Notebook: redesigning a minibinder against a WYL domain

The target was a WYL domain-containing protein from Paraburkholderia, possibly one domain of a longer chain. WYL domains are best known from bacterial transcription regulators. The binder was a 93-residue helical minibinder. Nothing was measured at the bench: the structures were computed, and each effect was called from how a structure prediction model scored the interface.

Target sequence: MNPTICSAIKDRQLLELRYHGFSRVVEPYAYGRDKNGDAILRCFQISGGSESGQTTGWKILKVAAVFAINEQQATFTPRTEYRRGDKAIAFMFCQL

Starting binder, the first template: GYDDYLGFGLPEEAKKKLKELKKEAGLPTDEELNPKNYKSKEELRKALVKDVRKLRKAVENDPDLKAALDSQADYLIDTYAEKAWKKYLEENQ

Folding the sequences together gives this model.
Amino acid sequence: MNPTICSAIKDRQLLELRYHGFSRVVEPYAYGRDKNGDAILRCFQISGGSESGQTTGWKILKVAAVFAINEQQATFTPRTEYRRGDKAIAFMFCQL
Amino acid sequence: GYDDYLGFGLPEEAKKKLKELKKEAGLPTDEELNPKNYKSKEELRKALVKDVRKLRKAVENDPDLKAALDSQADYLIDTYAEKAWKKYLEENQ
Repeated sequence: MNPTICSAIKDRQLLELRYHGFSRVVEPYAYGRDKNGDAILRCFQISGGSESGQTTGWKILKVAAVFAINEQQATFTPRTEYRRGDKAIAFMFCQL
Repeated sequence: GYDDYLGFGLPEEAKKKLKELKKEAGLPTDEELNPKNYKSKEELRKALVKDVRKLRKAVENDPDLKAALDSQADYLIDTYAEKAWKKYLEENQ
């Protein structure tokens, strides 16, 4: 469990991270384990790159593939479509 | 197989539609994306990225499917690549 991710969720801070060679800035929403026991992060990407080509929008990231996490001073207002209890997360560490 | 991961977390009808659109677009089957066909996990992963990019184009006119695919693309690629390659190595030691 990465406490920086939970801190950013609690404080509604943007995260800068690297994922498969792309830097991204994301709004972190929910963090936990999927049904396979792998740590995942539900977030909304606001800028940066992506292997799949979609550079803004909702994402599920495998935390094992995240190499650098930097809390930003900037904060965000949670998006109104967000719902607690993400079904992709079998065991919740933290969520908005 | 890879087709079993498509639309993870979606209703069954959305999963079926993704599979049909993948077939209509001529994208690789589960057998063609079998780890045994690749020299390394990285080569399999590259093929998955290409497949996802083509699938994004195939669903571009269905906003709900596009949003679902876009939100899961990173997860699908990493989950399948890791699990399929691990199983392949275990079966072929």

The target site was mostly a strand surface with loops around it. Its chemistry was mixed. Y19, I40, W58, I60 and L61 offered aromatic or greasy surface, R24, R42, K59 and K62 brought positive charge, and D34, D38 and E51 brought negative charge. A polar loop, S50 to Q54, ran along one side. The starting binder met this site mainly with two helices. On helix 2, R45, V49, R53 and R56 faced H20 and the polar loop. On helix 3, D70, S71, D74, Y75, D78, T79 and K83 ran across the strands. F8, in a loop near the binder's start, touched K35 at the edge.

1. The first candidate carried two mutations, R to Q at position 56 on helix 2 and Y to F at position 75 on helix 3. It scored below the template, which stayed in place. In the template, binder Y75 hydrogen-bonded to target D34 and lay against D34, I40, I60 and K62. F75 kept the greasy contacts but lost the hydrogen bond. Q56 still hydrogen-bonded to the backbone of S52, but no longer rested on S52 and Q54. The missing hydroxyl at position 75 may have mattered, though the pair could not be separated.

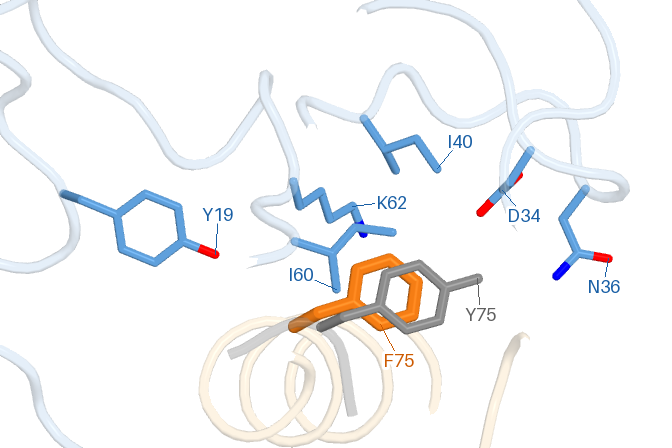
Close-up of Y to F at position 75, with the old side chain in gray, the new one in orange and target residues Y19, D34, N36, I40, I60 and K62 in blue. In every panel, a dashed line is a polar contact in that particular model; the text counts only contacts that most of the models share.

2. The next mutation was S to F at position 71, in the middle of helix 3. It was predicted to be very harmful, and the template was kept. S71 had lain against target W58, while its backbone hydrogen-bonded to the backbone of I60. With F71 the model no longer placed the binder with any confidence, so there were no new contacts to read. The likely reason is size: a phenylalanine is much bulkier than a serine where the helix ran close to the strand.

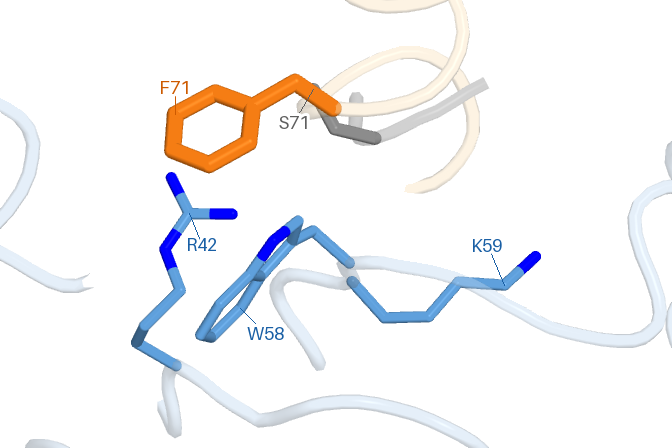
Close-up of S to F at position 71, with target residues R42, W58 and K59.

3. This candidate had R to M at position 56 on helix 2. Predicted affinity was higher, and M56 was carried forward in the new template. R56 had hydrogen-bonded to the backbone of S52 and lain against S52 and Q54. M56 gave up the hydrogen bond but kept both of those contacts. Nearby, binder D70 gained a hydrogen bond to S52 and a salt bridge with K59. An uncharged, flexible side chain was apparently enough to cover this part of the loop.

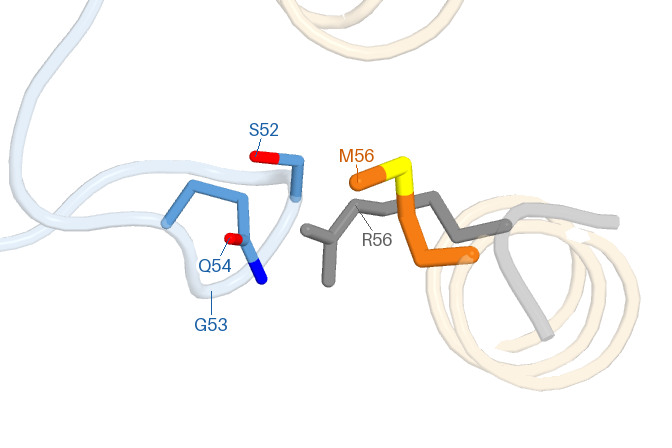
Close-up of R to M at position 56, with target residues S52, G53 and Q54.

4. Position 74 on helix 3 was changed from D to W. The candidate scored far below the template, which did not change. D74 had formed a salt bridge with target R24, hydrogen-bonded to the backbone of E51 and touched Y19, E51 and L61, despite the like charge of E51 close by. With W74 the confident placement was lost. Tryptophan is large and carries no charge, so it could not have replaced the salt bridge to R24.

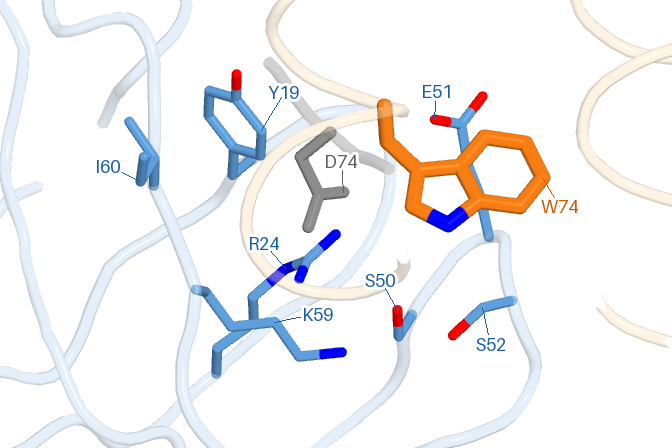
Close-up of D to W at position 74, with target residues Y19, R24, S50, E51, S52, K59 and I60.

5. In the loop near the start of the binder, F was changed to Y at position 8. The mutation was predicted to be harmless, with a score about level with the template's, and F8 was retained. F8 had rested on target K35. Y8 touched D34, K35 and A88, and its side chain hydrogen-bonded to the backbone of K35 and A88. The added contacts brought no clear predicted gain, perhaps because they lay at the rim of the site.

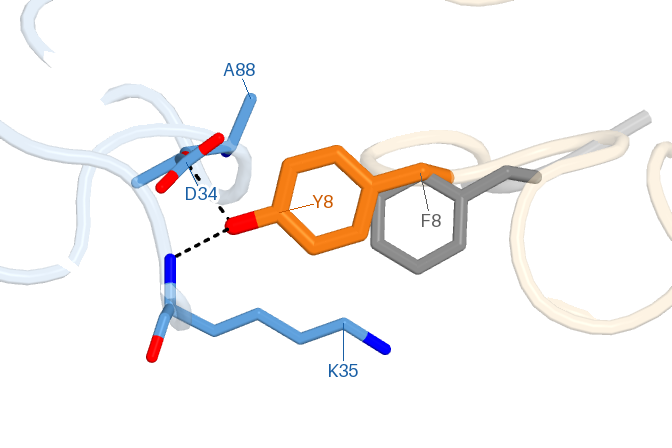
Close-up of F to Y at position 8, with target residues D34, K35 and A88.

6. Position 71 came up again, this time as S to D. The score hardly moved, and the template kept its serine. D71 gave up the contact with target W58 but formed a salt bridge with R42, and the backbone hydrogen bond to I60 survived. Aspartate is far smaller than the phenylalanine tried earlier, which may be why it was tolerated here. One contact appears to have been traded for another.

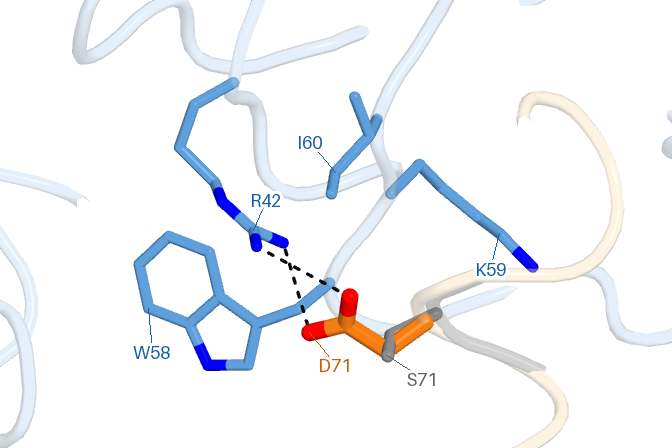
Close-up of S to D at position 71, with target residues R42, W58, K59 and I60.

7. The mutation here was D to A at position 78, further along helix 3. Predicted affinity was much lower, so the template stood. D78 had hydrogen-bonded to target Y19 and H20 and had also lain against both, as well as K62. Alanine can make no side-chain hydrogen bonds, and with A78 the model lost its confident placement of the complex. The polar group of D78 looked important for holding this helix on the site.

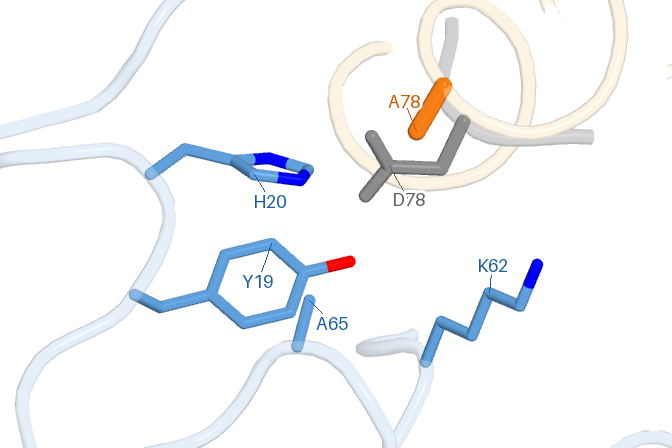
Close-up of D to A at position 78, with target residues Y19, H20, K62 and A65.

8. On helix 2, R was changed to Y at position 53. The candidate scored below the template and was set aside. R53 had hydrogen-bonded to the backbone of target S50 and E51 and rested on S52. Y53 made neither hydrogen bond and only grazed S52. The loss of these polar links to the loop probably explains the drop, since the aromatic ring found no surface of its own to cover.

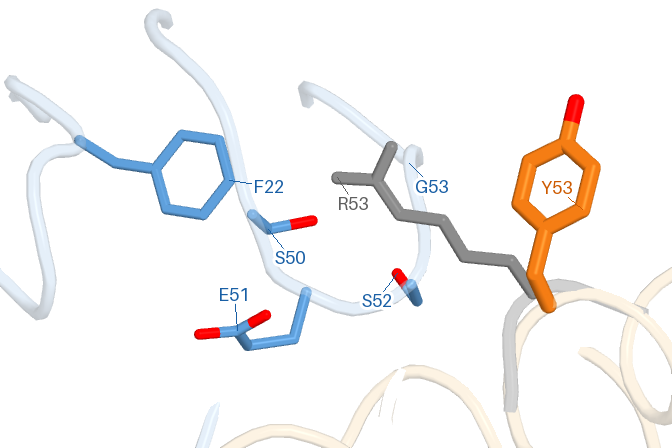
Close-up of R to Y at position 53, with target residues F22, S50, E51, S52 and G53.

9. Position 78 was tested once more, now as D to I. This was predicted to be strongly harmful, and D78 remained in the template. Unlike alanine, I78 still lay against target Y19, H20 and K62, so the contact surface was largely kept. The hydrogen bonds to Y19 and H20 were gone. Taken with the alanine result, this suggests that filling the space was not enough and that the polar group was needed.

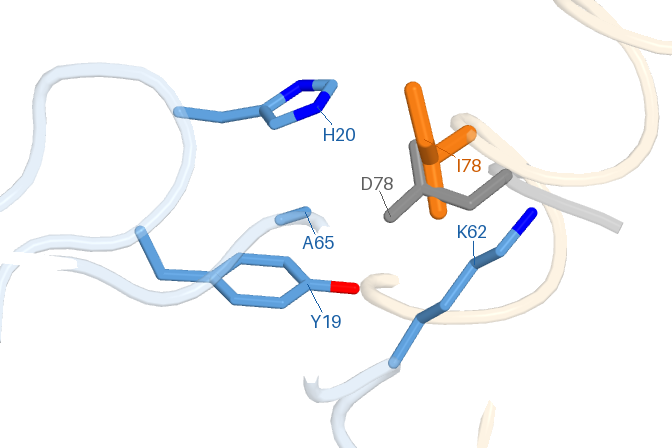
Close-up of D to I at position 78, with target residues Y19, H20, K62 and A65.

10. K was changed to R at position 66, near the start of the interface on helix 3. The effect was predicted to be neutral, and the template kept K66. The lysine had made only slight contact with target Q54, whereas R66 hydrogen-bonded to it. Both side chains are long and positively charged, so a similar score is not surprising.

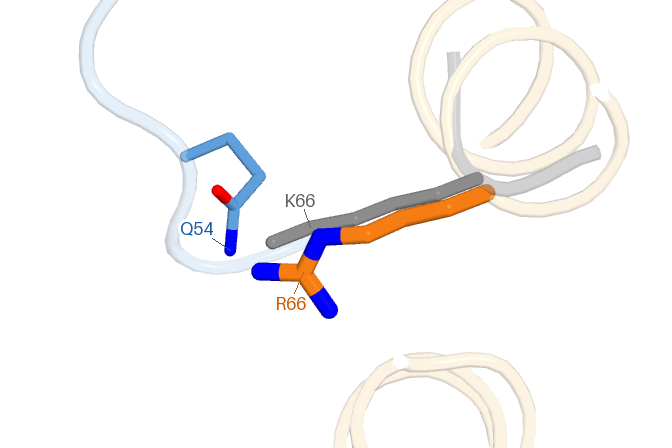
Close-up of K to R at position 66, with target residue Q54.

11. The loop mutation G to N at position 9 came next. The candidate scored above the template, and N9 joined M56 in the new one. G9 had made no steady contact with the target, and N9 only brushed A88. Elsewhere, binder V49 came to rest on E51 and Y75 on D34, while M56 lost its contact with S52 and D74 its hydrogen bond to the backbone of E51. These mixed changes do not explain the gain.

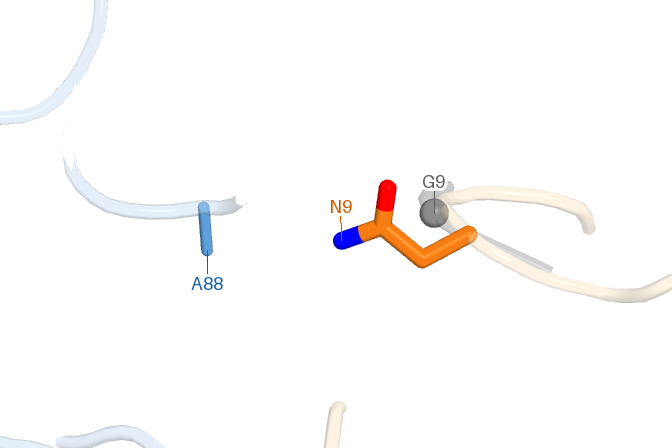
Close-up of G to N at position 9, with target residue A88.

12. Two helix 3 mutations were combined, K to A at position 66 and Y to F at position 75. Predicted affinity fell far below the template's, and neither was kept. K66 had hydrogen-bonded to target Q54 and lain against it. Y75 had hydrogen-bonded to D34 and covered I40, I60 and K62. Both replacements remove polar groups, and the confident placement was lost. Which of the two did more harm cannot be told from this pair.

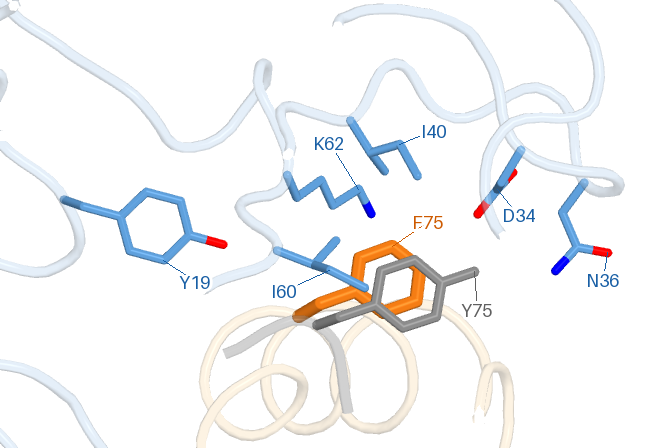
Close-up of Y to F at position 75, with target residues Y19, D34, N36, I40, I60 and K62.

13. This candidate paired N to W at position 9 with T to D at position 79 on helix 3. It scored below the template, which was unchanged. W9 lost even the slight touch on target A88. T79 had hydrogen-bonded to K62. D79 formed a salt bridge with K62 instead, but it also sat close to D34 and D38, which carry the same negative charge. That repulsion may have offset the new salt bridge, though W9 could equally have contributed.

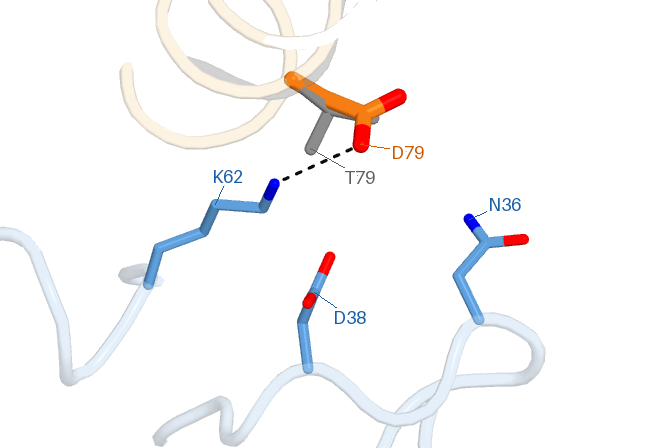
Close-up of T to D at position 79, with target residues N36, D38 and K62.

14. Position 53 was revisited with R to N. The score was about the same as the template's, and R53 was retained. N53 kept the hydrogen bond to the backbone of target E51 but gave up the contact with S52. Tyrosine at this position had lost its backbone hydrogen bonds and scored worse. The polar link to the loop therefore seemed to count for more than the length or charge of the arginine.

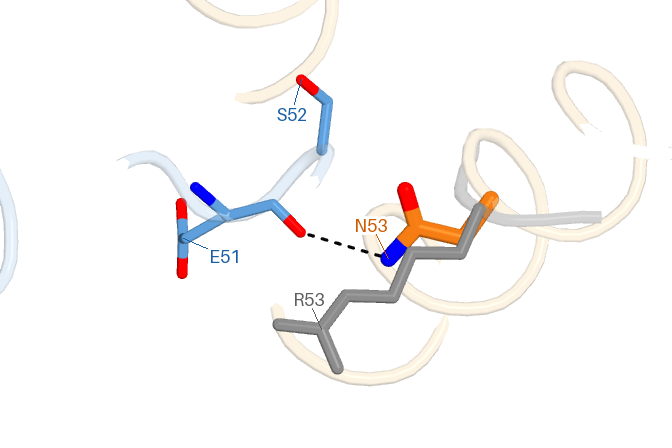
Close-up of R to N at position 53, with target residues E51 and S52.

15. N to Y at position 9 was combined with R to I at position 45 on helix 2. The pair was predicted to be harmful, and the template stayed as it was. R45 had hydrogen-bonded to target H20, lain against it and formed a salt bridge with E51. I45 only skimmed those two residues, and Y9 made no steady contact. An isoleucine cannot replace the charge that paired with E51, a plausible cause, but the two mutations were not tested apart.

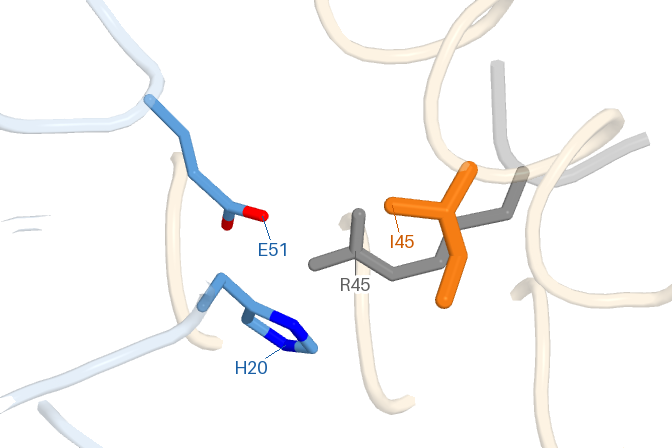
Close-up of R to I at position 45, with target residues H20 and E51.

16. Two more helix 3 mutations were tried together, Q to I at position 72 and K to E at position 83. The candidate scored above the template, and both were carried forward. Neither Q72 nor I72 made steady contact with the target. E83 kept the hydrogen bond to N36 that K83 had made, though it came near D38, which has the same charge. Binder D70 gained contact with K59, while R53 lost its contact with S52. The contacts do not account for the improvement, and the credit cannot be divided.

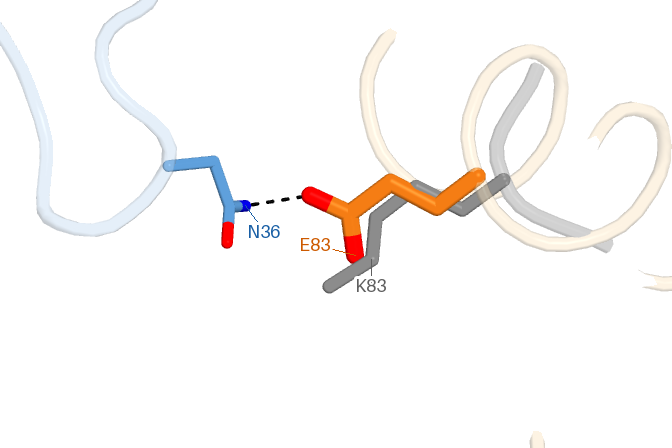
Close-up of K to E at position 83, with target residue N36.

17. Also on helix 3, E was changed to D at position 82. It was predicted to make little difference, and E82 was kept. The glutamate had no steady contact with the target, while D82 formed a salt bridge with K62. Binder T79, Y75 and D78 already engaged K62, so one more partner may have added little.

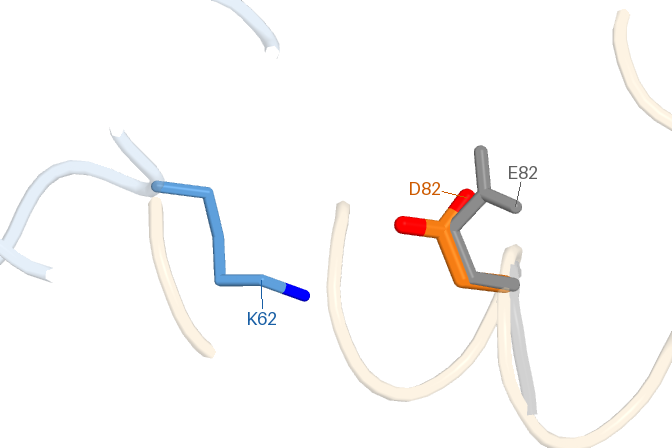
Close-up of E to D at position 82, with target residue K62.

18. K to R at position 66 was tried again, now on the updated template. The score was again about level, and K66 stayed. The lysine rested on target Q54. R66 did the same and added a hydrogen bond to it. As before, exchanging one long, positively charged side chain for another left the prediction nearly unchanged.

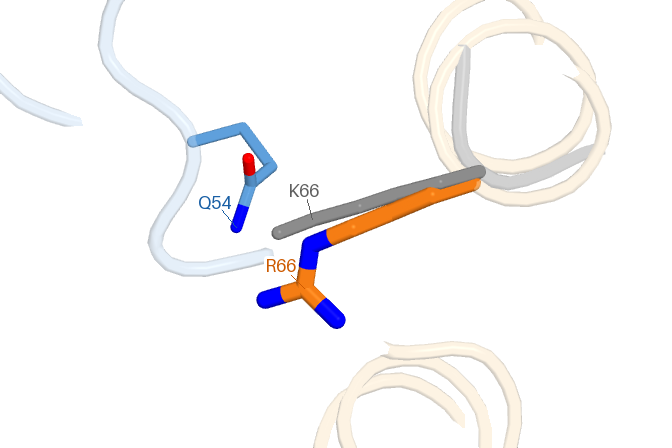
Close-up of K to R at position 66, with target residue Q54.

The best design overall was therefore the template set by candidate 16, with N9, M56, I72 and E83. It scored far above the starting binder, and its interface was predicted with confidence.

Final binder sequence: GYDDYLGFNLPEEAKKKLKELKKEAGLPTDEELNPKNYKSKEELRKALVKDVRKLMKAVENDPDLKAALDSIADYLIDTYAEEAWKKYLEENQ

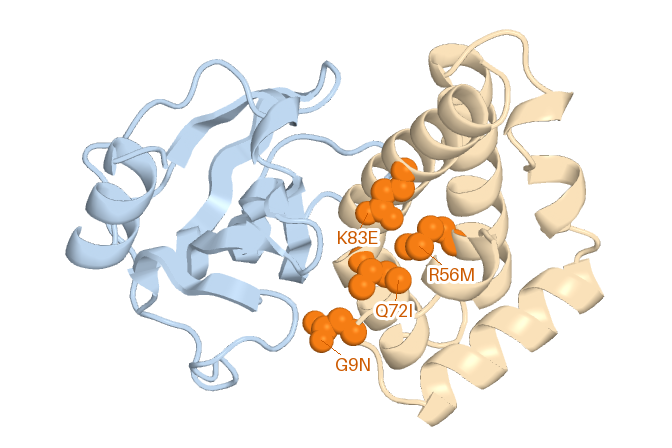
The whole final complex, with the target in pale blue, the binder in pale orange and the side chains that differ from the start as orange spheres.

What this target wanted from a binder, as far as the predictions go, was a polar and partly acidic helix 3 laid across its strands. Position 78 gave the clearest lesson. Aspartate there hydrogen-bonded to Y19 and H20, and neither alanine nor isoleucine was tolerated. Position 74 favored an aspartate, which pairs with R24, over a bulky tryptophan. Position 71 called for a small side chain beside W58: serine and aspartate scored alike, and phenylalanine was very harmful.

Position 75 probably favored tyrosine, which joins greasy contact with I40 and I60 to a hydrogen bond with D34. Phenylalanine was only ever tested alongside another mutation, so this remains likely rather than settled. Threonine at 79 and arginine at 45 carry the same doubt, as their replacements also came in losing pairs.

Along the S50 to Q54 loop, the predictions favored a polar side chain at position 53 that can reach the backbone of E51, as arginine and asparagine did and tyrosine did not. Position 56 favored methionine over arginine. At position 66, lysine and arginine were interchangeable, and alanine was tried only in a losing pair.

The gains from N9 and from the I72 and E83 pair were not explained by contacts, so they are better treated as observations than as rules. The main things to avoid were large aromatic side chains at 71 and 74, and the loss of the polar group at 78. More acid close to D34 and D38 calls for caution rather than a ban: aspartate at 79 came in a losing pair, but glutamate at 83, near D38, came in a winning one.